Scientist: The target is a cupin domain-containing protein from Actinomycetes, with this sequence: MQSLVSMSFAEPTEIREFPHGRLELFDLHGSAVGRFVLEPGWHWSRDVAPLAGTETCQQRHVAYLVSGNLHVSMNDGAYGVVKSGEVIHIEPGHDAWTVGEETVTVLDFADVATYAVDSAALRAAR

The starting minibinder is: RLSKEEVEKEAEKMAEEYLKFFKKQGYTLEDVKKYLKNFKYPFEEVKEKIKKIVLERFKKYLQ

Predicted starting complex, target first:
């Protein structure tokens, strides 16, 4: 195992598609960094929940919003819009959706290898 | 309360978006049924119409 690994965002290890968006995964020796590309109209609870098999997203995120605006609504009632240039920490138990007409791009460093892997995982071999 | 026309317009729009995705990704009918079993939507009448349109049109697409 190499002690130093680098990857280009141009060459993801895996791409997981869902309606209105995708997650590009980058496997760094068992840690997964992700790049989310979320089109206008994307909404986690409509587009991803059926694949994840949960009512709300249970993924912890530690991420940087590259572009667009993303609404996040926590199960505990906290909410806000994350804007381009902001860093975020999102606990498990949330919903989220793109705001406006701009594609949302997010870099997630919280090891997202299991994002959207439930019943649709039978199709993840694609 | 949504009118019948509003229910149909919203359901049609959403159904076509999901159909486009399922066709592009090569979903089988069973994959679509599994996805729709867990599908969430805030307006129940619209949700049921979306599911009905998607299944009906996806079956025709596979013929």
């Amino acid at each position: 195992m190499q002690s130093l690994v680098s990857m280009s965002f141009a060459e993801p290890t895996e791409i997981r598609e869902f309606p209105h968006g995708r997650l590009e995964l980058f496997d760094l020796h068992g840690s997964a960094v992700g790049r989310f590309v979320l089109e206008p109209g994307w909404h986690w609870s409509r587009d991803v929940a059926p694949l994840a098999g949960t009512e709300t997203c249970q993924q912890r995120h530690v991420a940087y919003l590259v572009s667009g605006n993303l609404h996040v609504s926590m199960n505990d009632g906290a909410y806000g819009v994350v804007k381009s240039g902001e860093v975020i920490h999102i606990e498990p138990g949330h919903d989220a959706w793109t705001v406006g007409e701009e594609t949302v791009t997010v870099l997630d460093f919280a090891d997202v290898a299991t994002y959207a892997v439930d019943s649709a995982a039978l199709r993840a071999a694609r | 309360r949504l009118s019948k026309e509003e229910v149909e317009k919203e359901a049609e729009k959403m159904a076509e978006e999901y159909l486009k995705f399922f066709k592009k990704q090569g979903y089988t009918l069973e994959d679509v049924k599994k996805y729709l079993k867990n599908f969430k939507y805030p307006f129940e009448e619209v949700k049921e119409k979306i599911k009905k349109i998607v299944l009906e049109r996806f079956k025709k697409y596979l013929q």

Colleague: All structures and all gains or losses in binding here are computed predictions, with no measurement to confirm them.

Scientist: What happens with Y27E/N38L?

Colleague: Predicted affinity decreases sharply. In the starting design, binder Tyr27, in a loop, rests against target Arg123, and Asn38 in helix 2 against target Pro50. Glutamate might seem a natural partner for arginine, but the variant cannot be placed reliably, and neither change can be blamed alone. The starting design remains the reference.

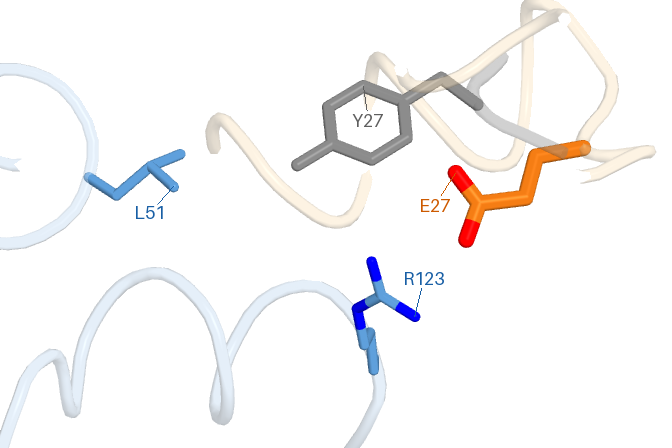
Y27E near target Leu51 and Arg123, with the old side chain gray, the new one orange and target residues blue. Dashes in these pictures mark polar contacts in a single prediction; the description keeps to bonds found in a majority of the models.

Scientist: And Q25N/D31Q/F39W?

Colleague: Predicted affinity increases greatly, making this the reference. In the binder's loop, Phe39 only grazed target Arg46 and Pro50; Trp39 lies against both and hydrogen-bonds to the Arg46 backbone, while binder Tyr35 loses its own bond there. Asn25 in helix 1 still touches target Glu17 but lacks Gln25's backbone hydrogen bond to target Arg126. Position 31 in helix 2 makes no lasting contact either way. Tryptophan's broader ring and NH donor plausibly help, though no change is isolated.

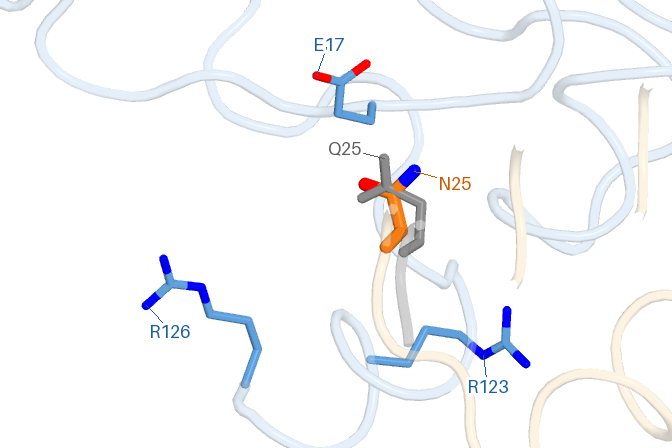
Q25N with target Glu17, Arg123 and Arg126.

Scientist: What does N25Y/Y35H do to that design?

Colleague: It brings a large decrease in predicted affinity. Binder Tyr35, in helix 2, nestles against target Pro19, Pro50 and Leu51 and hydrogen-bonds to the target's Asp47 backbone. Histidine may be too short and polar for that job, or tyrosine at 25 may crowd target Glu17. The variant's placement is too uncertain to tell.

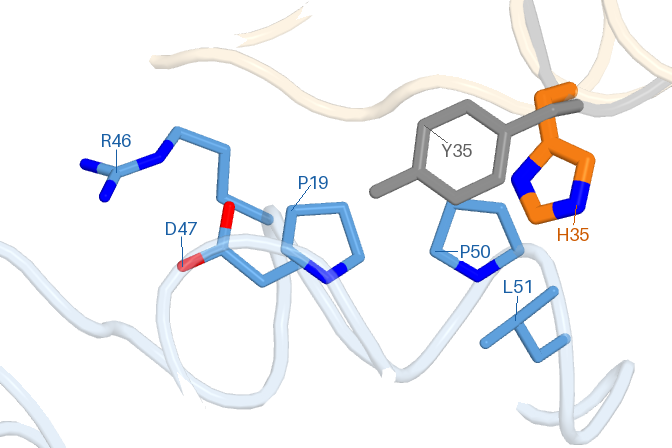
Y35H overlaid on the reference pose, with target Pro19, Asp47, Pro50 and Leu51.

Scientist: How about F21W/W39Y?

Colleague: Predicted affinity decreases steeply, and no dependable binding mode emerges. Binder Phe21, in helix 1, sits on target Glu17, Phe18 and Pro19, where tryptophan could be too bulky. Tyrosine at 39 also removes the indole that meets target Arg46 and Pro50. Aromatic rings are not necessarily interchangeable.

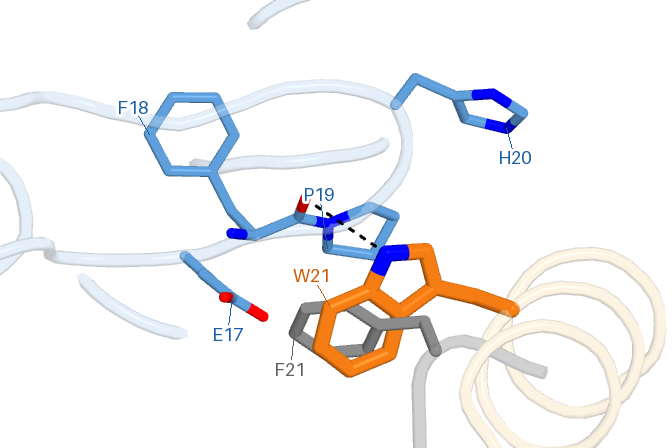
F21W beside target Glu17, Phe18, Pro19 and His20.

Scientist: And K40E by itself?

Colleague: The decrease in predicted affinity is large. Binder Lys40, in the loop, forms a salt bridge with target Glu55 in the reference. Reversing its charge probably turns attraction into repulsion, although the variant has no trustworthy placement to show it.

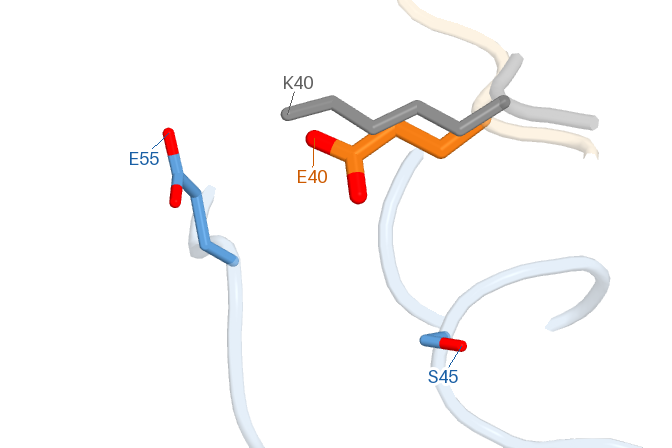
K40E overlaid on the reference pose, near target Ser45 and Glu55.

Scientist: What comes of F21L/Y35F/Y41V?

Colleague: Predicted affinity decreases heavily, with the binder's position unresolved. Leu21 offers less surface to target Phe18 and Pro19, Phe35 lacks a hydroxyl for the target's Asp47 backbone, and Val41 replaces a loop tyrosine that leans on target Arg46. Any of these could matter.

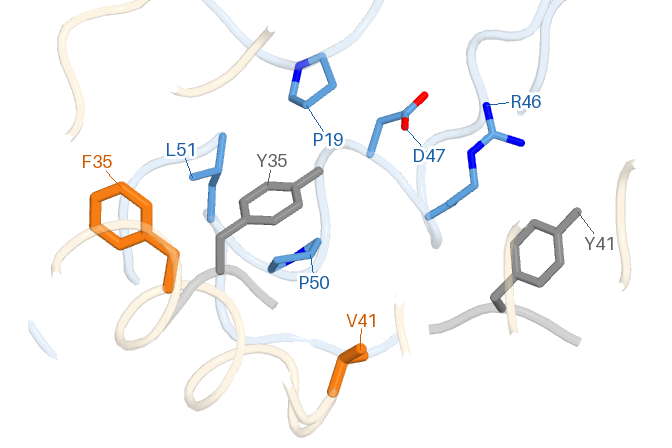
Y35F and Y41V overlaid on the reference pose, with target Pro19, Arg46, Asp47 and Pro50.

Scientist: How does E17S/Y35I compare?

Colleague: Here too predicted affinity decreases greatly. The binder's own Glu17, in helix 1, hydrogen-bonds to target His20, which serine may be too short to reach. Isoleucine at 35 stays hydrophobic but has neither ring nor hydroxyl. The variant finds no clear seat, and the two effects can't be separated.

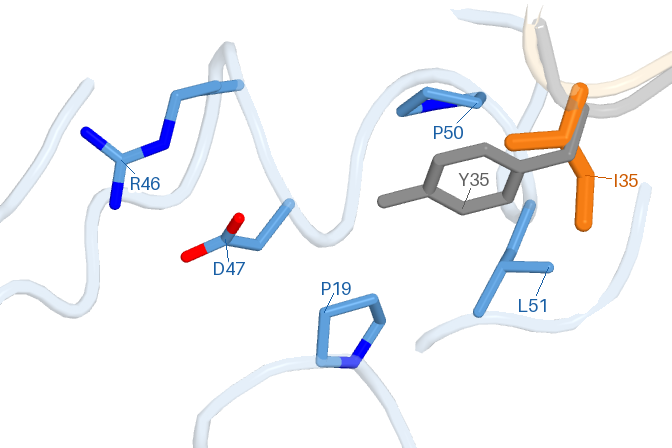
Y35I overlaid on the reference pose, among target Pro19, Asp47, Pro50 and Leu51.

Scientist: What about Y27L?

Colleague: Predicted affinity decreases sharply, and the modelled complex becomes unreliable. Binder Tyr27 only brushes target Leu51 in this reference, so its contacts don't explain the result. Perhaps the ring supports the binder's own loop.

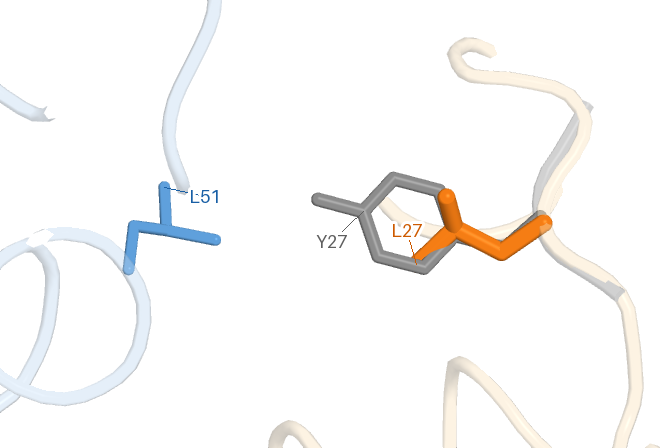
Y27L overlaid on the reference pose, near target Leu51.

Scientist: And E17Q/N38E?

Colleague: That pair gives a large decrease in predicted affinity, without a credible bound arrangement. Glutamine keeps binder Glu17's length but removes the charge facing target His20. Glutamate adds negative charge at 38, beside target Pro50, where the asparagine was neutral. Either could be responsible.

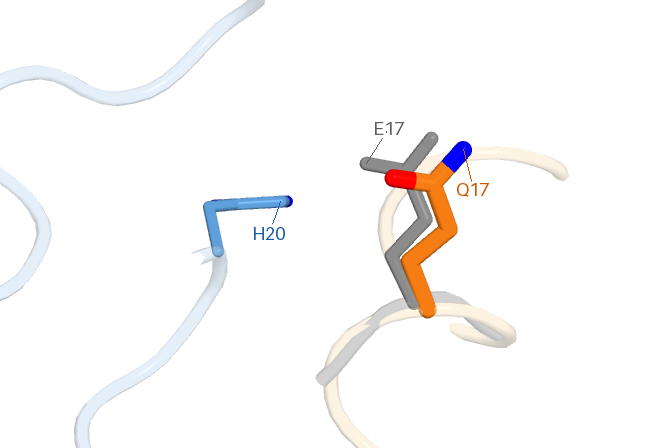
E17Q overlaid on the reference pose, beside target His20.

Scientist: What is the result for N38R?

Colleague: Predicted affinity increases, and this becomes the reference. Binder Asn38 merely touched target Pro50. Arg38 keeps that contact, hydrogen-bonds to the Pro50 backbone, lies against target Gly53 and forms a salt bridge with target Asp118. The gain belongs to this one change, probably because arginine combines reach, positive charge and several hydrogen-bond donors.

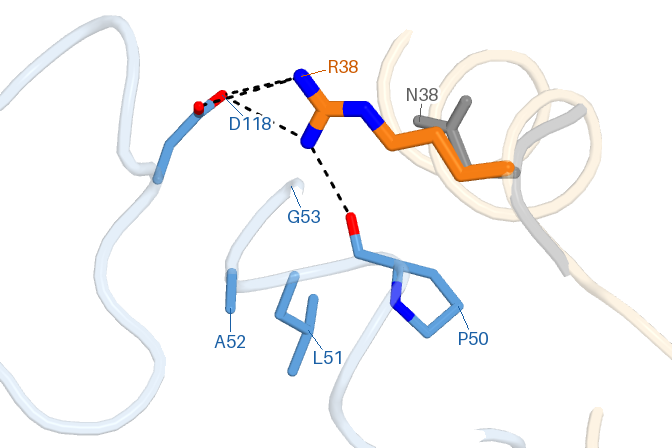
N38R with target Pro50, Gly53 and Asp118.

Scientist: How does Y27V fare from there?

Colleague: Predicted affinity decreases by a wide margin, with no settled placement. Binder Tyr27 again has only a glancing contact with target Leu51, too little to account for this. Since leucine fared similarly, hydrophobicity alone seems insufficient there.

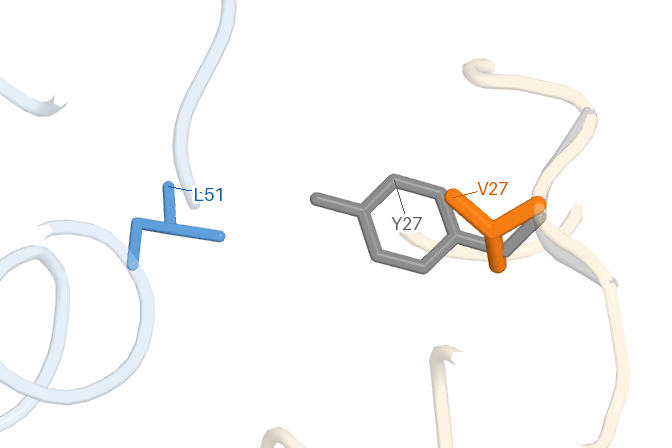
Y27V overlaid on the reference pose, near target Leu51.

Scientist: What about F21G/Y41F?

Colleague: Predicted affinity decreases greatly, leaving the binding mode undefined. Glycine strips away the ring covering target Glu17, Phe18 and Pro19, and may loosen helix 1. Binder Tyr41, now hardly in contact with target Arg46, loses just its hydroxyl. Gly21 is the likelier cause, though that is an inference.

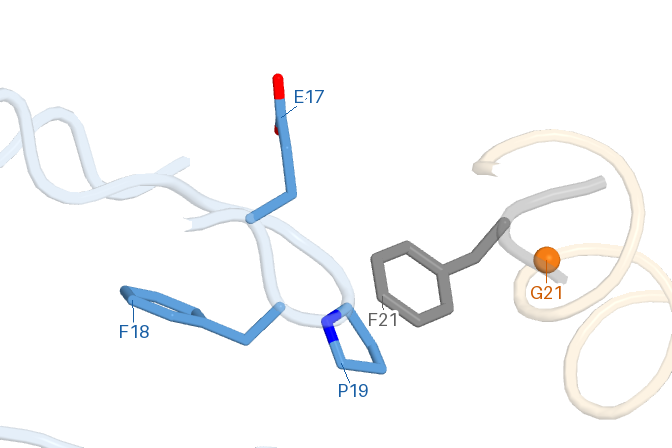
F21G overlaid on the reference pose, with target Glu17, Phe18 and Pro19.

Scientist: And Y18K/K34R?

Colleague: There is a steep decrease in predicted affinity. Binder Tyr18, in helix 1, lies against target Pro19 and His20 and hydrogen-bonds to target Arg46 and Asp47. Lysine removes that ring and puts positive charge near Arg46. Arginine at 34, in helix 2, could in principle preserve Lys34's salt bridge to target Asp118, but the variant's structure is too doubtful to check.

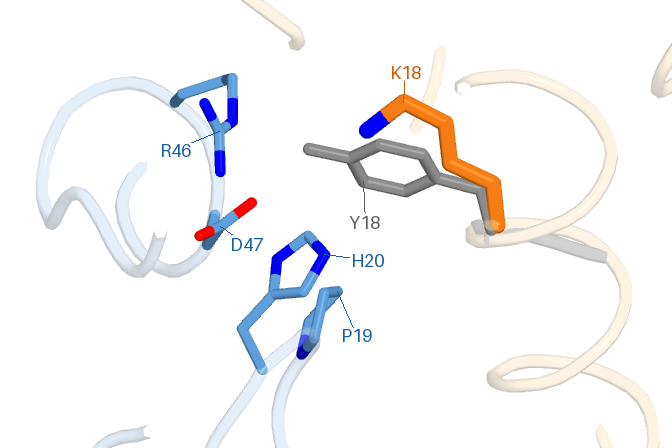
Y18K overlaid on the reference pose, with target Pro19, His20, Arg46 and Asp47.

Scientist: What does E17L do alone?

Colleague: Predicted affinity decreases sharply, and the binder can't be positioned with confidence. Leucine cannot make binder Glu17's hydrogen bond to target His20. This isolates the position and, with the serine and glutamine variants, suggests that the carboxylate matters.

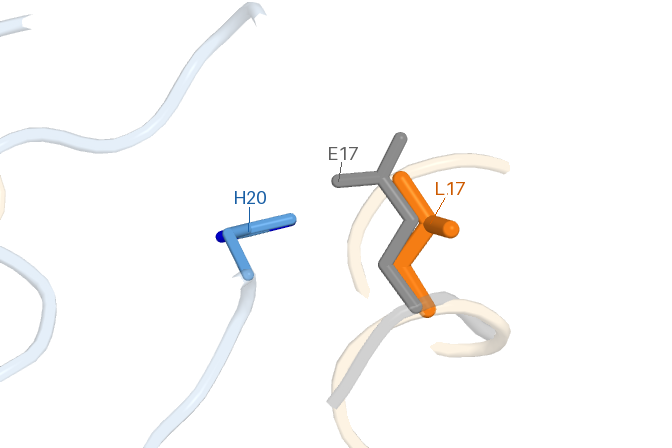
E17L overlaid on the reference pose, beside target His20.

Scientist: How about R38M/Y41E?

Colleague: Predicted affinity decreases a great deal. Binder Met38 still touches target Pro50 and Gly53 but loses arginine's hydrogen bond and salt bridge, while Glu41, like the tyrosine, only skims target Arg46. The binder shifts: its Lys34 parts from target Asp118 and its Asn25 from target Glu17. In exchange, binder Lys24 pairs with target Glu17, Tyr18 leans on target Arg46, and Trp39 regains a bond to that residue's backbone. These apparently don't compensate for the losses, which include both links to Asp118.

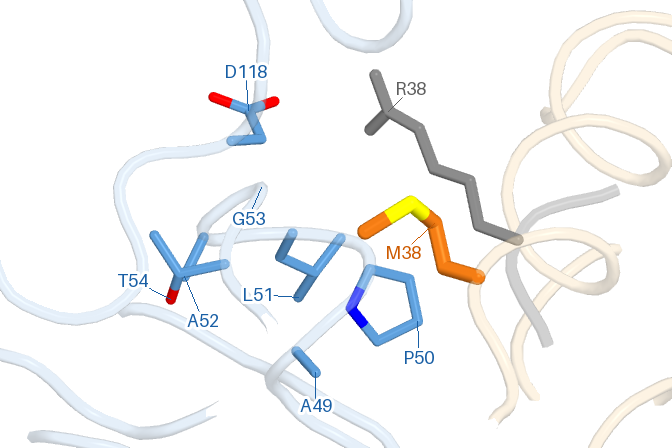
R38M with target Pro50, Gly53 and Asp118.

Scientist: What happens with E17N/Y35H/W39E?

Colleague: A large decrease in predicted affinity follows, with no convincing docked structure. Asn17 is shorter and uncharged opposite target His20, His35 offers less ring to target Pro19, Pro50 and Leu51, and Glu39 removes the indole lying on target Arg46 and Pro50. Their shares of the loss are unknown.

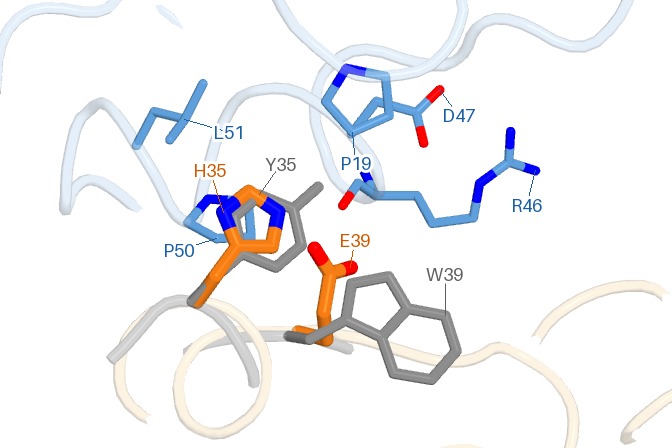
Y35H and W39E overlaid on the reference pose, with target Pro19, Arg46, Pro50 and Leu51.

Scientist: And R38K/W39Y/F43D?

Colleague: Predicted affinity decreases heavily. Binder Lys38 touches only target Pro50, losing the backbone bond, Gly53 and Asp118, so positive charge alone doesn't seem to replace arginine. Tyr39 keeps target Arg46 but loses Pro50. Loop position 43 has no persistent target contact before or after. Elsewhere, binder Tyr41 settles against target Arg46 and Tyr18 slips off target His20. The thinner coverage around Pro50 is a plausible cause.

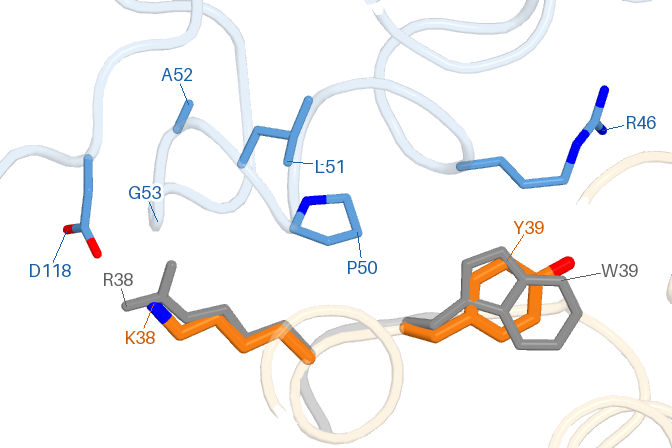
R38K and W39Y with target Arg46, Pro50, Gly53 and Asp118.

Scientist: What about F43N/I50T?

Colleague: Predicted affinity increases, so the reference takes on both changes. Neither binder position 43 in the loop nor 50 in helix 3 holds a steady target contact, before or after. Binder Tyr41 now rests properly against target Arg46, perhaps through a loop adjustment. But the previous variant gained that contact too, so contacts don't fully explain this result.

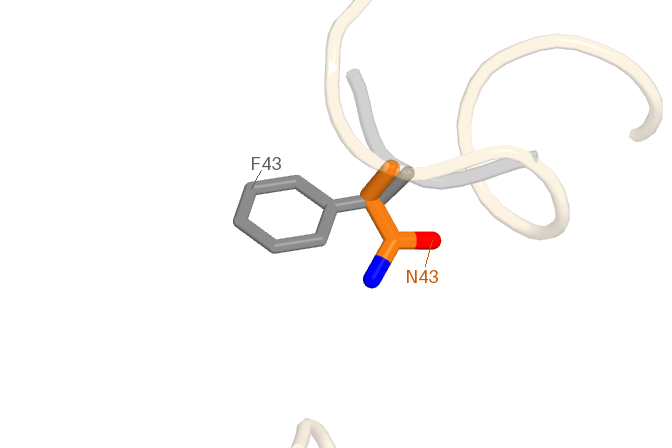
F43N, with no target residue close enough to be drawn.

Scientist: How does N25K/R38N/Y41N do?

Colleague: Predicted affinity decreases greatly. Binder Lys25 adds a salt bridge with target Glu17, but Asn38 retains only the contact with target Pro50, and Asn41 loses hold of target Arg46. The new ion pair apparently can't offset this, consistent with arginine's earlier advantage over asparagine at 38.

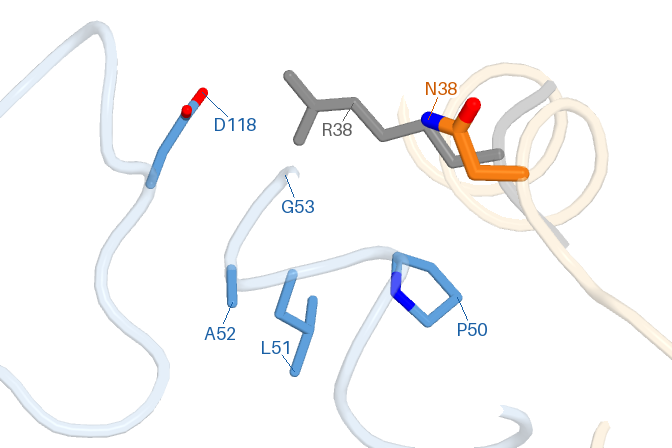
R38N with target Pro50, Gly53 and Asp118.

Scientist: Which design is best overall?

Colleague: The one carrying Q25N/D31Q/N38R/F39W/F43N/I50T. Its predicted affinity is far above the starting design's, and its interface is modelled with confidence. Its sequence is: RLSKEEVEKEAEKMAEEYLKFFKKNGYTLEQVKKYLKRWKYPNEEVKEKTKKIVLERFKKYLQ

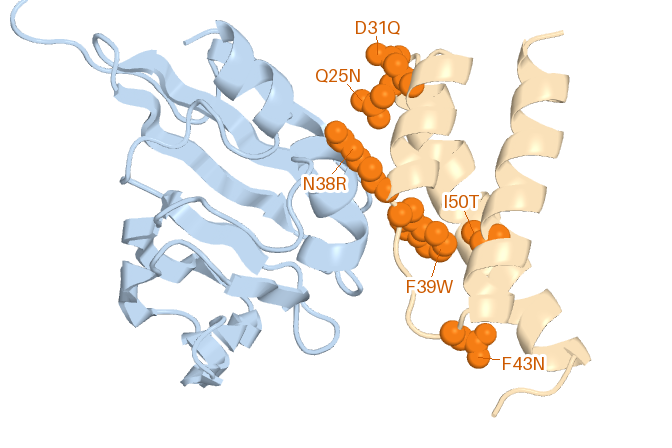
The whole final complex, with the target pale blue, the binder pale orange and side chains that differ from the start as orange spheres.

Scientist: So what does this target want from a binder?

Colleague: The predictions favor aromatic side chains around target Pro19 and Pro50: binder Tyr18, Phe21, Tyr35 and Trp39, with the two tyrosines also hydrogen-bonding at target Asp47. Binder Met14, Trp39 and Tyr41 lie against target Arg46. The aromatic residues were only replaced alongside other changes, so their individual importance is less certain.

Around them, the predictions favor glutamate at binder 17 for target His20 and arginine at 38, reaching the target's Pro50 backbone and Asp118, which binder Lys34 also engages. Single changes support both Glu17 and Arg38. The polar pair Asn43 and Thr50 is favored too, without direct contact.

The predictions argue against a hydrophobic residue at binder 17, reversing the charge of Lys40, stripping rings from the aromatic core, and swapping Tyr27 for an aliphatic residue, even though it scarcely meets the target.